# Walk-through of a nanobody design against the flagellar protein FliJ

The target is FliJ from Enterococcus, possibly one domain of it: MRRLEEIQTEERQLYSKEEALDSEANQVRRIKETYDQHLYEAKHFFDAICYQFHKNEQGNVYRALFDEFSQKSRQVMNELEKDEEELRRQKRKLSNQLEDIGYEKRKLLAEEENKT
The binder is a nanobody, which began as: QVQLQESGGGLVQAGDSLRLSCAASGRTNSLRYMGWFRQAPGKEREFVAGISRFGAYIHYADFVKGRFTISRDNVKNTVYLQMNSLKPEDTAVYYCAAAESYGFLDDEDDYDYWGQGTQVTVSS

Predicted structure:
Amino acid sequence: MRRLEEIQTEERQLYSKEEALDSEANQVRRIKETYDQHLYEAKHFFDAICYQFHKNEQGNVYRALFDEFSQKSRQVMNELEKDEEELRRQKRKLSNQLEDIGYEKRKLLAEEENKT
Amino acid sequence: QVQLQESGGGLVQAGDSLRLSCAASGRTNSLRYMGWFRQAPGKEREFVAGISRFGAYIHYADFVKGRFTISRDNVKNTVYLQMNSLKPEDTAVYYCAAAESYGFLDDEDDYDYWGQGTQVTVSS
């Protein structure tokens, strides 16, 4: 059985980790939103260029460049989605840890009250 | 699959500053946490500082007391430790570490990759 001080220290560490996970998740979300907006703008830019150069070889070069850009952009978004999923998993794990420490804390306080 | 190489250690006087660097190579796009640990002779290795992939979560050991700053450059895959106001008590081998998951920054068991270490010696 652990001392109350040890339980309270662990609880503070878990809350600090919760704040950190929330901050990182918000950062990932902001990065995704910014990147998605830039992808939307880039698509419109490349569509306009490809229309101007349709039926010549430079249009084909610009189409190929945009296709490569699009593929790499999907890879970046996939990595960001993996980060979001891992952060959600860690937040669920943290919620369980906080519930467990809360139960342990209440149990210890109840035992001390019964002894007085 | 990931290699870490520390640099920047050396012998300095109390009150001096040093900047440690740790370059990551290999499959670095999977690294979530990077951090610094240290080990003085006859002591257990202890956490110094850690930083998340996007820098939103940074944690320092209590003994740092604002003297050290961790930063991360994801383009260079490098983490830095700026150590100011060095004390003789800071003498140790400093290890860079990296983790592929979002565990605890200060738990060495959560780190998957380790560097060889760089010696920092602070004379009084």
């Amino acid at each position: 059985m652990r001392r109350l001080e040890e339980i309270q220290t662990e609880e503070r560490q878990l809350y600090s980790k919760e704040e950190a996970l929330d901050s990182e998740a918000n950062q990932v979300r902001r990065i995704k939103e910014t990147y998605d907006q830039h992808l939307y703008e880039a698509k419109h830019f490349f569509d306009a260029i490809c229309y101007q150069f349709h039926k010549n070889e430079q249009g084909n070069v610009y189409r190929a460049l945009f296709d490569e850009f699009s593929q790499k952009s999907r890879q970046v978004m996939n990595e960001l989605e993996k980060d979001e999923e891992e952060l959600r998993r860690q937040k669920r794990k943290l919620s369980n840890q906080l519930e467990d420490i809360g139960y342990e804390k209440r149990k210890l306080l109840a035992e001390e009250e019964n002894k007085t | 699959q990931v290699q870490l190489q520390e640099s920047g250690g050396g012998l300095v006087q109390a009150g001096d500053s040093l900047r440690l660097s740790c370059a990551a190579s290999g499959r670095t796009n999977s690294l979530r946490y990077m951090g610094w640990f240290r080990q003085a002779p006859g002591k257990e290795r202890e956490f110094v500082a850690g930083i998340s992939r996007f820098g939103a979560y940074i944690h320092y050991a209590d003994f740092v007391k604002g003297r050290f700053t961790i930063s991360r450059d994801n383009v260079k895959n490098t983490v830095y430790l700026q150590m100011n106001s060095l004390k003789p008590e800071d003498t140790a081998v400093y290890y860079c570490a990296a983790a592929e998951s979002y565990g605890f920054l200060d738990d060495e068991d959560d780190y998957d990759y380790w560097g060889q270490g760089t010696q920092v010696t602070v004379s009084s």

FliJ is a component of the bacterial flagellar export machinery. Residues are numbered sequentially along each chain shown, not by an antibody scheme. The site lies on helical parts of the target, in two stretches: Lys17 to Ile31 and Glu79 to Lys93. It mixes acidic residues (Glu24, Glu79, Asp83, Glu86), greasy ones (Ala20, Leu21, Val28, Ile31, Leu80, Leu87) and a few basic ones (Lys17, Lys82, Arg89, Lys93). The nanobody meets it with its three binding loops, CDR1, CDR2 and CDR3.

Structures and binding effects alike were computed, not measured, and any of them could be mistaken. Each variant below was compared with the reference, the best design up to that point. A variant that beat the reference replaced it; otherwise the reference stayed as it was.

1. The first variant carried Phe54Asp/Tyr57Phe in CDR2 and Ser101Tyr in CDR3. It was predicted to be deleterious. In the reference, binder Phe54 lay against target Glu24, Val28 and Ile31, and its backbone hydrogen-bonded to Glu24. Tyr57 rested on Ala20, and Ser101 only grazed Glu86. The variant had no reliable modelled pose, so its new contacts are unknown. Asp54 replaced a greasy ring with a charged group, which probably suits Val28 and Ile31 poorly, but the three edits cannot be separated.

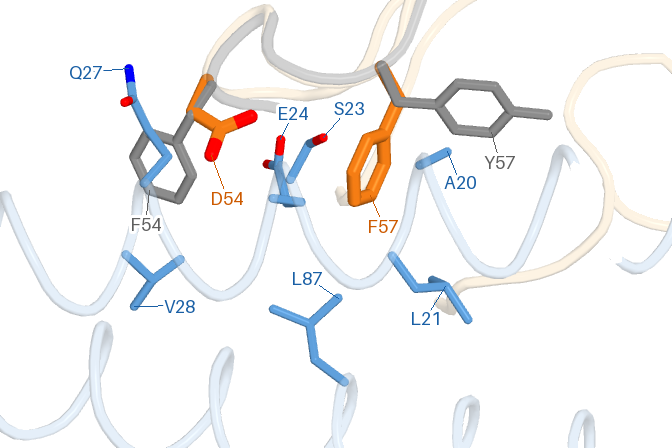
Phe54Asp and Tyr57Phe near target Glu24, Val28, Ile31 and Ala20, laid onto the earlier pose, with the old side chains gray, the new ones orange and the target's residues blue. Dashes in these pictures mark polar contacts in a single prediction; the text follows the consensus of the predictions, so the two can differ.

2. Next came Ala99Leu/Ser101Pro, both in CDR3. This variant scored below the reference. Ala99 had made no steady contact with the target, and Ser101 had only brushed Glu86. Neither replacement could be placed with confidence, and the contacts do not explain the loss.

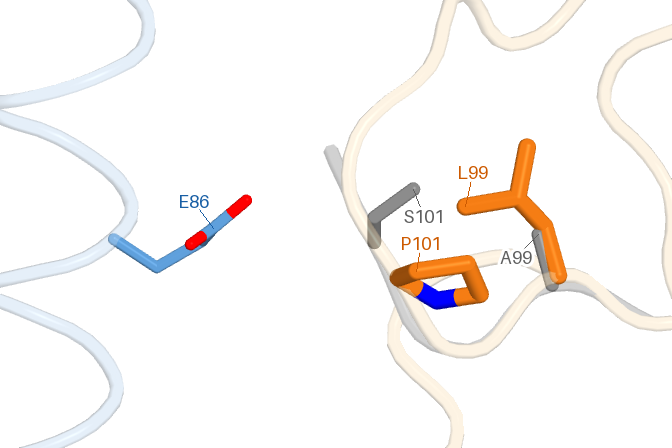
Ala99Leu and Ser101Pro, laid onto the earlier pose, with target Glu86.

3. Phe54Ala was made alone, and it was predicted to be deleterious. The edit cut the side chain at the center of CDR2 back to a single methyl group. Phe54 had covered Glu24, Val28 and Ile31; Ala54 gave no dependable pose. Because nothing else changed, the loss belongs to this position, and the likely reason is the missing bulk of the ring.

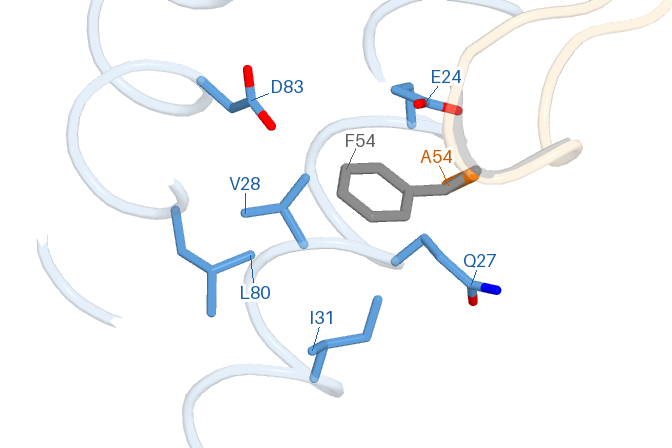
Phe54Ala, laid onto the earlier pose, with target Glu24, Val28, Ile31 and Asp83.

4. Arg32His/Phe54Asn paired an edit in CDR1 with one in CDR2. The result fell below the reference. Arg32 had formed a salt bridge with target Asp83, while Phe54 had sat on Glu24, Val28 and Ile31. The model did not settle on a trustworthy position for either new side chain. Asn54 is small and polar, so it probably covers the greasy residues less well than Phe; what His32 contributed cannot be told.

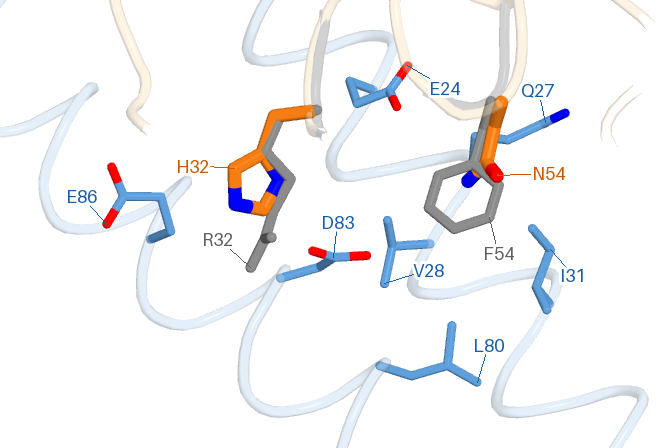
Arg32His and Phe54Asn, laid onto the earlier pose, with target Glu24, Val28, Ile31, Asp83 and Glu86.

5. Phe54Arg, again a single edit, was predicted to be deleterious. It set a long, positively charged side chain where Phe54 had met Glu24, Val28 and Ile31. Acidic Glu24 might seem to welcome it, yet no firm pose emerged. Opposite charge alone was apparently not enough to replace an aromatic ring here.

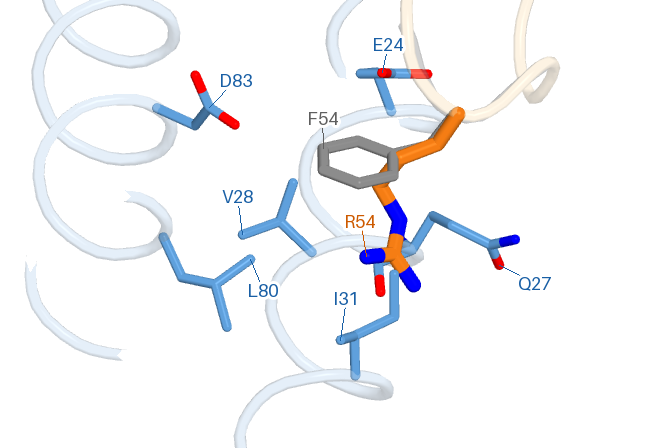
Phe54Arg, laid onto the earlier pose, with target Glu24, Val28, Ile31, Leu80 and Asp83.

6. Ser52Asn/Phe54Ile/Phe104Ile changed two CDR2 positions and one in CDR3. This variant also scored below the reference. Ser52 had hydrogen-bonded to Glu24, Phe54 had covered Glu24, Val28 and Ile31, and Phe104 had lain against Leu14 and Lys17. None of the new contacts could be modelled confidently. Ile is greasy but not aromatic, so the loss of two rings may have mattered, though the blame cannot be divided among the three edits.

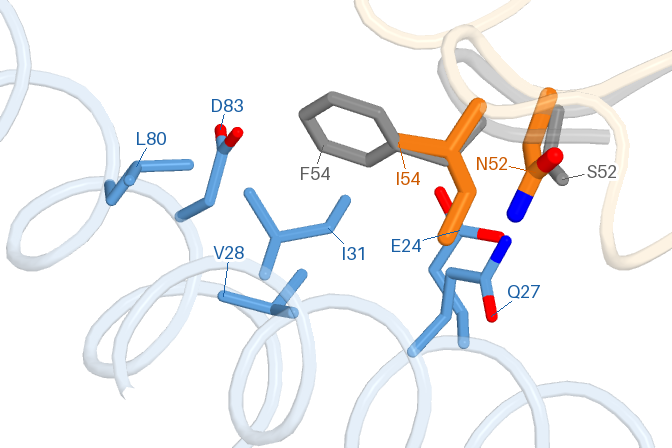
Ser52Asn and Phe54Ile, laid onto the earlier pose, with target Glu24, Val28, Ile31 and Asp83.

7. With Gly55Asn/Phe104Gln, the variant was predicted to be deleterious. Gly55, in CDR2, had only skimmed Glu24, whereas Phe104, in CDR3, had rested on Leu14 and Lys17. The new arrangement was not resolved with any certainty. Polar Gln104 is probably a poorer partner for Leu14 than Phe, but Gly55Asn may share the blame.

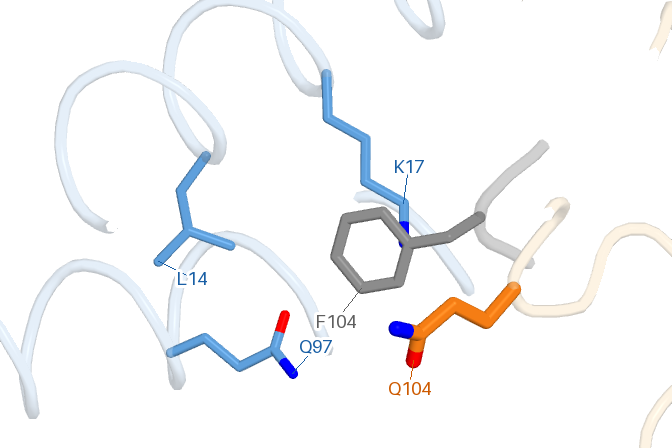
Phe104Gln with target Leu14, Lys17 and Gln97.

8. Arg32Tyr/Phe104Trp again joined CDR1 to CDR3. It scored below the reference. Tyr32 carries no positive charge, so it could not keep the salt bridge that Arg32 had made with Asp83, a plausible source of the loss. Trp104 kept an aromatic group near Leu14 and Lys17, but the pose was too uncertain to show whether it fitted.

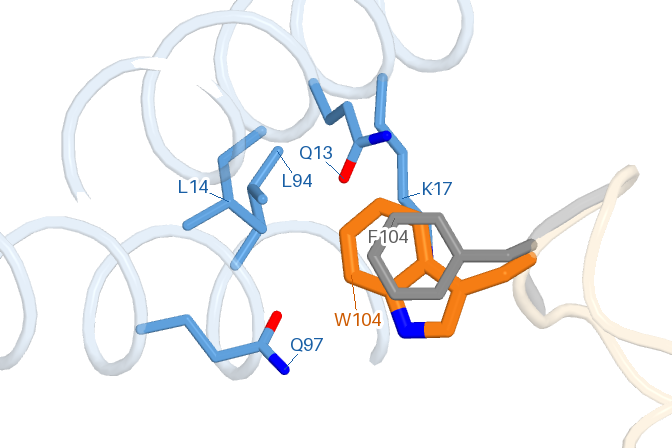
Phe104Trp, laid onto the earlier pose, with target Leu14, Lys17, Leu94 and Gln97.

9. Ser52Val/Arg53Lys/Phe104Tyr altered three contact positions, and the outcome was predicted to be deleterious. In the reference, Ser52 hydrogen-bonded to Glu24, Arg53 paired with Asp83 in a salt bridge, and Phe104 covered Leu14 and Lys17. The variant's contacts could not be assigned. Val52 cannot hydrogen-bond through its side chain, which may have cost the link to Glu24; the separate effects of Lys53 and Tyr104 stay unknown.

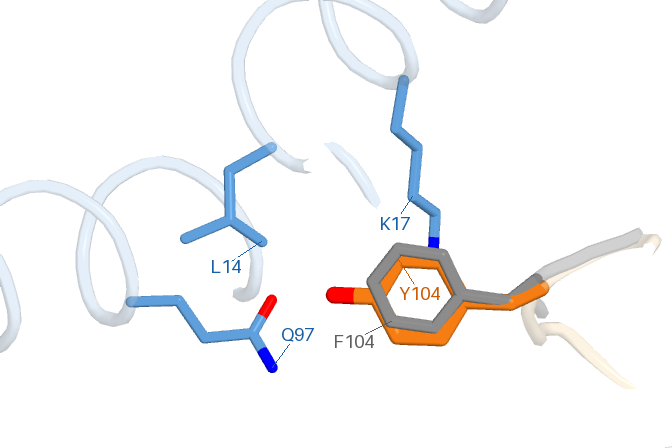
Phe104Tyr, laid onto the earlier pose, with target Leu14, Lys17 and Gln97.

10. Phe54Tyr, made alone, was predicted to be beneficial and became the new reference. Tyr54 kept the backbone hydrogen bond to Glu24 and the contacts with Glu24, Val28 and Ile31. It also reached Gln27, Leu80 and Asp83, and hydrogen-bonded to Asp83. The likely reason is that Tyr keeps the aromatic ring and adds a polar hydroxyl. The gain came despite two modelled losses elsewhere: the Tyr102 backbone hydrogen bond to Gln90 and the Phe104 contact with Leu14.

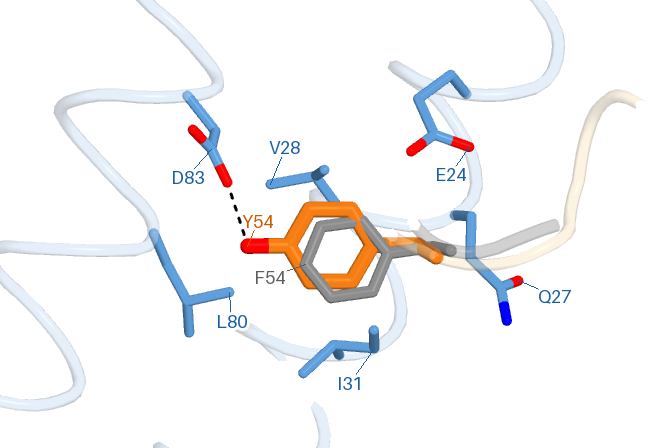
Phe54Tyr with target Glu24, Gln27, Val28, Ile31, Leu80 and Asp83.

11. Ser101Tyr/Tyr102Leu changed neighbors in CDR3. The variant was predicted to be strongly deleterious, far below the reference. Tyr102 had hydrogen-bonded to Glu24 and lain against Glu24, Glu86 and Leu87, while Ser101 had little contact. No convincing pose was found for the pair. Leu102 is greasy but cannot hydrogen-bond through its side chain, a probable handicap beside two acidic residues, although Tyr101 may also have done harm.

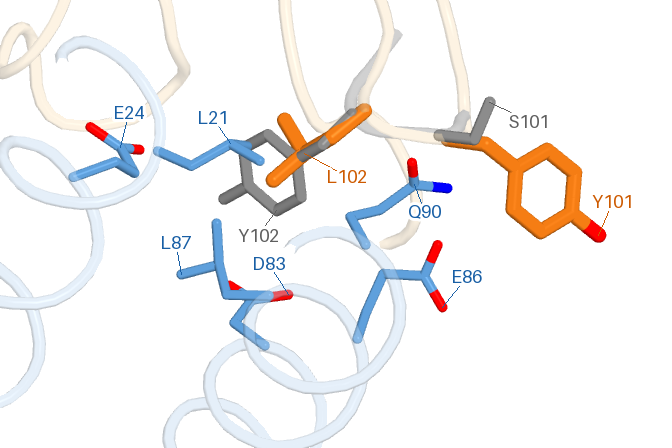
Ser101Tyr and Tyr102Leu, laid onto the earlier pose, with target Glu24, Glu86, Leu87 and Gln90.

12. Arg53Lys/Ala56Val, both in CDR2, was predicted to be strongly beneficial and replaced the reference. Lys53 kept the salt bridge with Asp83 and added a backbone hydrogen bond to Glu24. Val56 gave up the backbone hydrogen bond that Ala56 had made to Glu24, but touched Ser23, Glu24 and Gln27. Elsewhere, Asn29 met Glu79 and the Tyr102 backbone hydrogen-bonded to Glu86. Lys preserves the positive charge facing Asp83, which fits the result, but the gain cannot be split between the two edits.

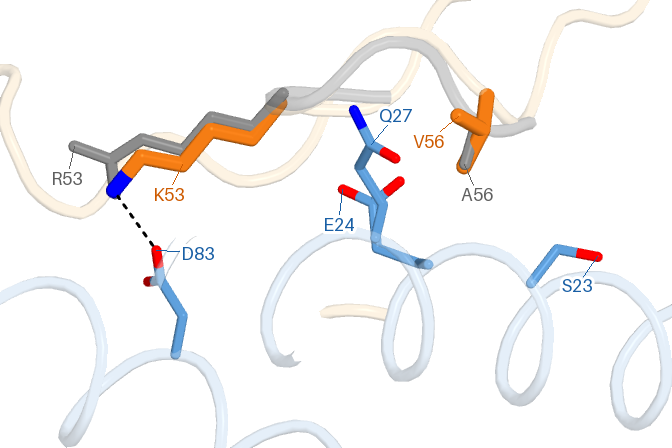
Arg53Lys and Ala56Val with target Ser23, Glu24, Gln27 and Asp83.

13. Asn29Lys/Lys53Arg/Tyr57Ser touched CDR1 once and CDR2 twice. It scored far below the reference. Asn29 had hydrogen-bonded to Glu79, Lys53 had bridged to Asp83, and Tyr57 had covered Ala20. The new contacts were left unresolved. Lys29 and Arg53 both carry charge opposite to the nearby acids, so charge offers no ready explanation; the smaller, more polar Ser57 may cover Ala20 less well.

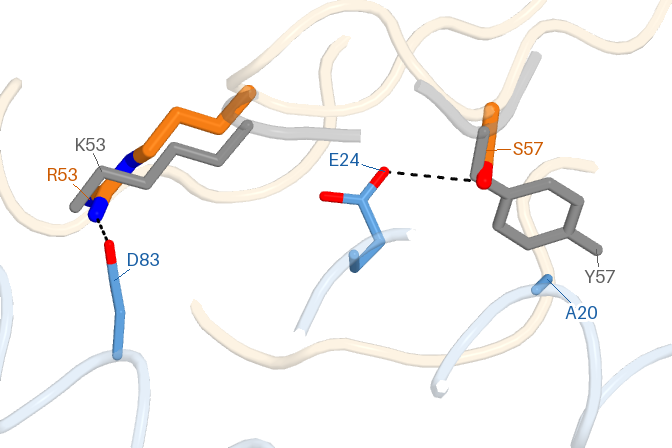
Lys53Arg and Tyr57Ser with target Ala20, Glu24 and Asp83.

14. Ser101Asp stood alone in CDR3 and was predicted to be deleterious. Ser101 had made only slight contact with Glu86, Arg89 and Gln90. Asp101 placed a negative charge near the negative Glu86, and the Tyr102 backbone hydrogen bond to Glu86 disappeared from the model. Repulsion between like charges is the probable reason.

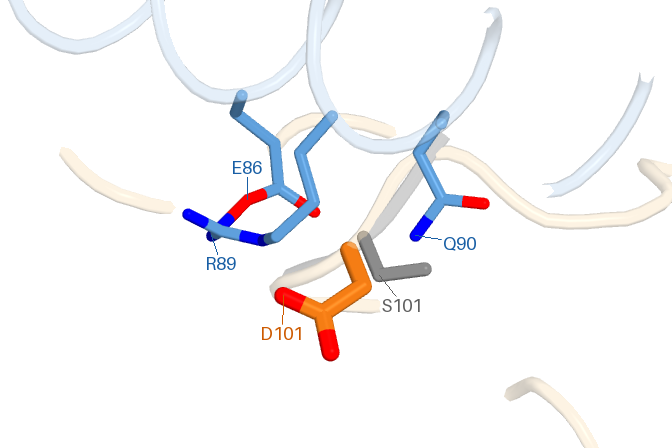
Ser101Asp with target Glu86, Arg89 and Gln90.

15. Lys53Ile, another single edit, was predicted to be strongly deleterious. Lys53 had held a salt bridge with Asp83 and a backbone hydrogen bond to Glu24. Ile53 has no charge, so the salt bridge could not survive, which likely accounts for much of the fall. The variant's own pose was not dependable.

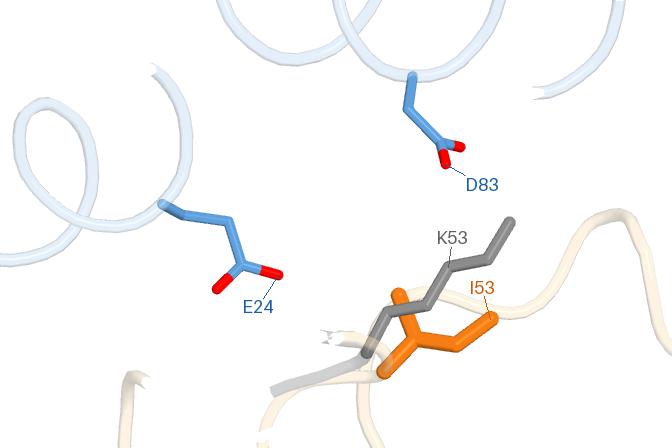
Lys53Ile, laid onto the earlier pose, with target Glu24 and Asp83.

16. Asn29Ser/Ser101Thr/Leu105Ser combined one CDR1 edit with two in CDR3. It was predicted to be beneficial and became the reference. Ser29 retained both the hydrogen bond and the contact with Glu79. Thr101 still had only light contact with Glu86, Arg89 and Gln90, and position 105 touched nothing steadily before or after. Phe104, itself unedited, moved off Lys17 and onto Ala20 and Leu21. That greasier setting may have helped, but no single edit can claim the gain.

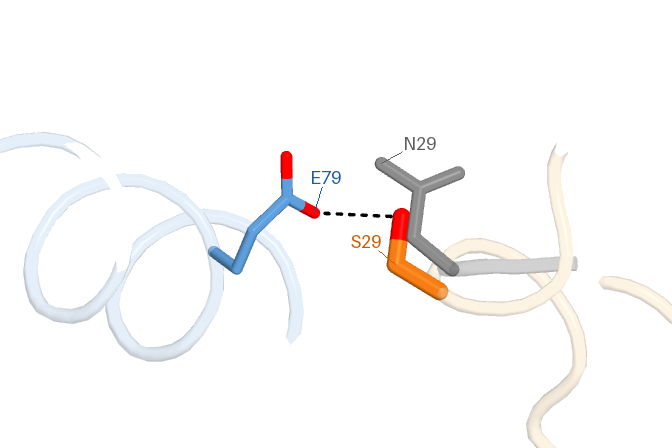
Asn29Ser with target Glu79.

17. Thr101Ser/Gly103Ser, both in CDR3, was predicted to be neutral, so the reference was kept. Position 101 stayed at the edge of Glu86, Arg89 and Gln90, and position 103 at the edge of Lys17 and Gln90. Small side chains replaced small ones with no change in contacts, in keeping with the flat result.

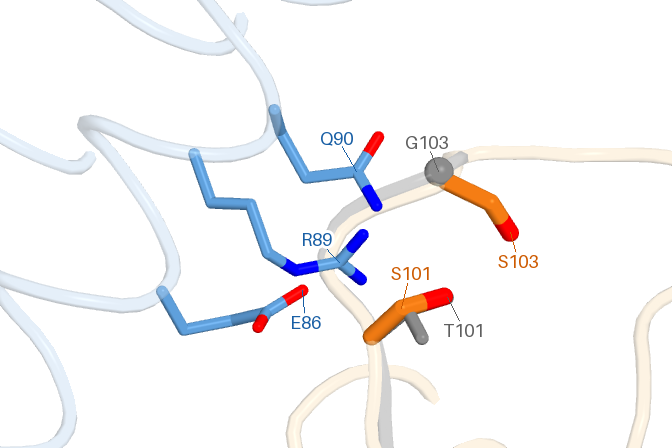
Thr101Ser and Gly103Ser with target Glu86, Arg89 and Gln90.

18. Tyr57Ala/Gly103Lys joined CDR2 to CDR3. The variant scored above the reference and took its place. Ala57 still touched Ala20 despite its smaller size. Lys103 came near target Lys93, a like-charge pairing that would not be expected to help. Elsewhere, Lys53 gained a salt bridge with Glu79, Ser52 rested on Glu24, and Tyr54 met Gln27. The added salt bridge may explain part of the gain, but neither edit can be credited alone.

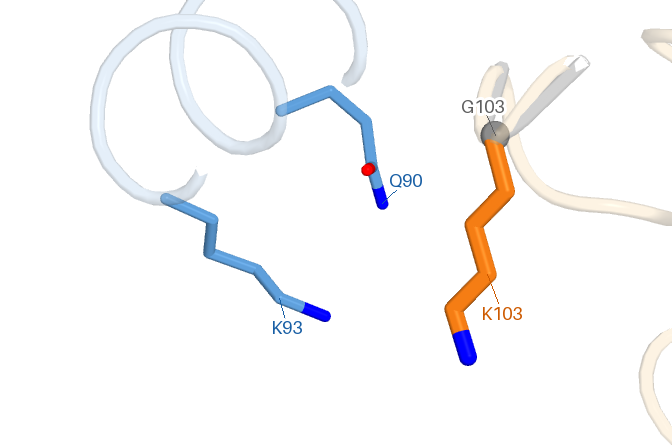
Gly103Lys with target Gln90 and Lys93.

This last variant was the best design overall, predicted to be far better than the starting nanobody. Its sequence is: QVQLQESGGGLVQAGDSLRLSCAASGRTSSLRYMGWFRQAPGKEREFVAGISKYGVAIHYADFVKGRFTISRDNVKNTVYLQMNSLKPEDTAVYYCAAAETYKFSDDEDDYDYWGQGTQVTVSS

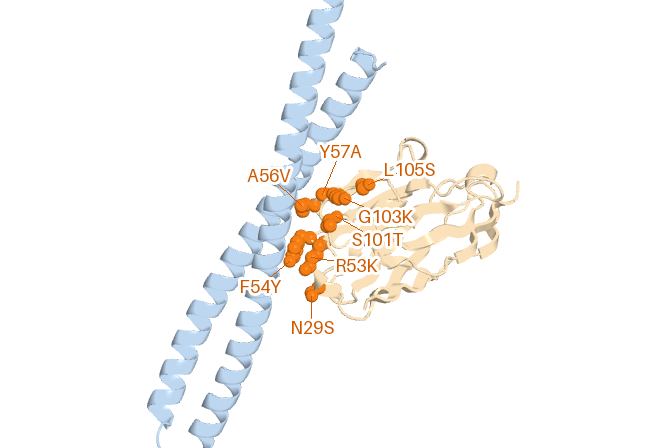
The whole final complex, with the target pale blue, the binder pale orange and the side chains that differ from the start shown as orange spheres.

What does this target want from a binder? The predictions favor a CDR2 centered on an aromatic residue at position 54. This is the best-supported lesson: Ala and Arg each failed there alone, Asp, Asn and Ile failed in company, and Tyr alone improved on Phe. Tyr can cover Val28, Ile31 and Leu80 while hydrogen-bonding to Asp83.

Beside it, position 53 seems to need a positive charge facing Asp83 and Glu79. Ile alone was strongly harmful there. Lys sits in the best design, but its advantage over Arg was never isolated. Arg32 bridges to Asp83 as well, and both variants that replaced it fell, each with a second edit present. Ser52, which hydrogen-bonds to Glu24, is also best kept, with the same caution.

In CDR3, the predictions favor Tyr102 against Glu24, Glu86 and Leu87, and Phe104 against Ala20 and Leu21. Every replacement tried at these two positions lost, though always in combination. Position 101 is better left small and uncharged: Asp alone was harmful near Glu86, while Ser and Thr looked interchangeable.

Val56, Ala57, Ser29 and Lys103 all arrived in winning combinations, so they are reasonable choices rather than proven ones. Lys103 deserves the most doubt, since it lies near Lys93. Above all, the predictions advise against placing negative charge beside the target's acidic residues, and against giving up the ring at position 54 or the positive charge at position 53.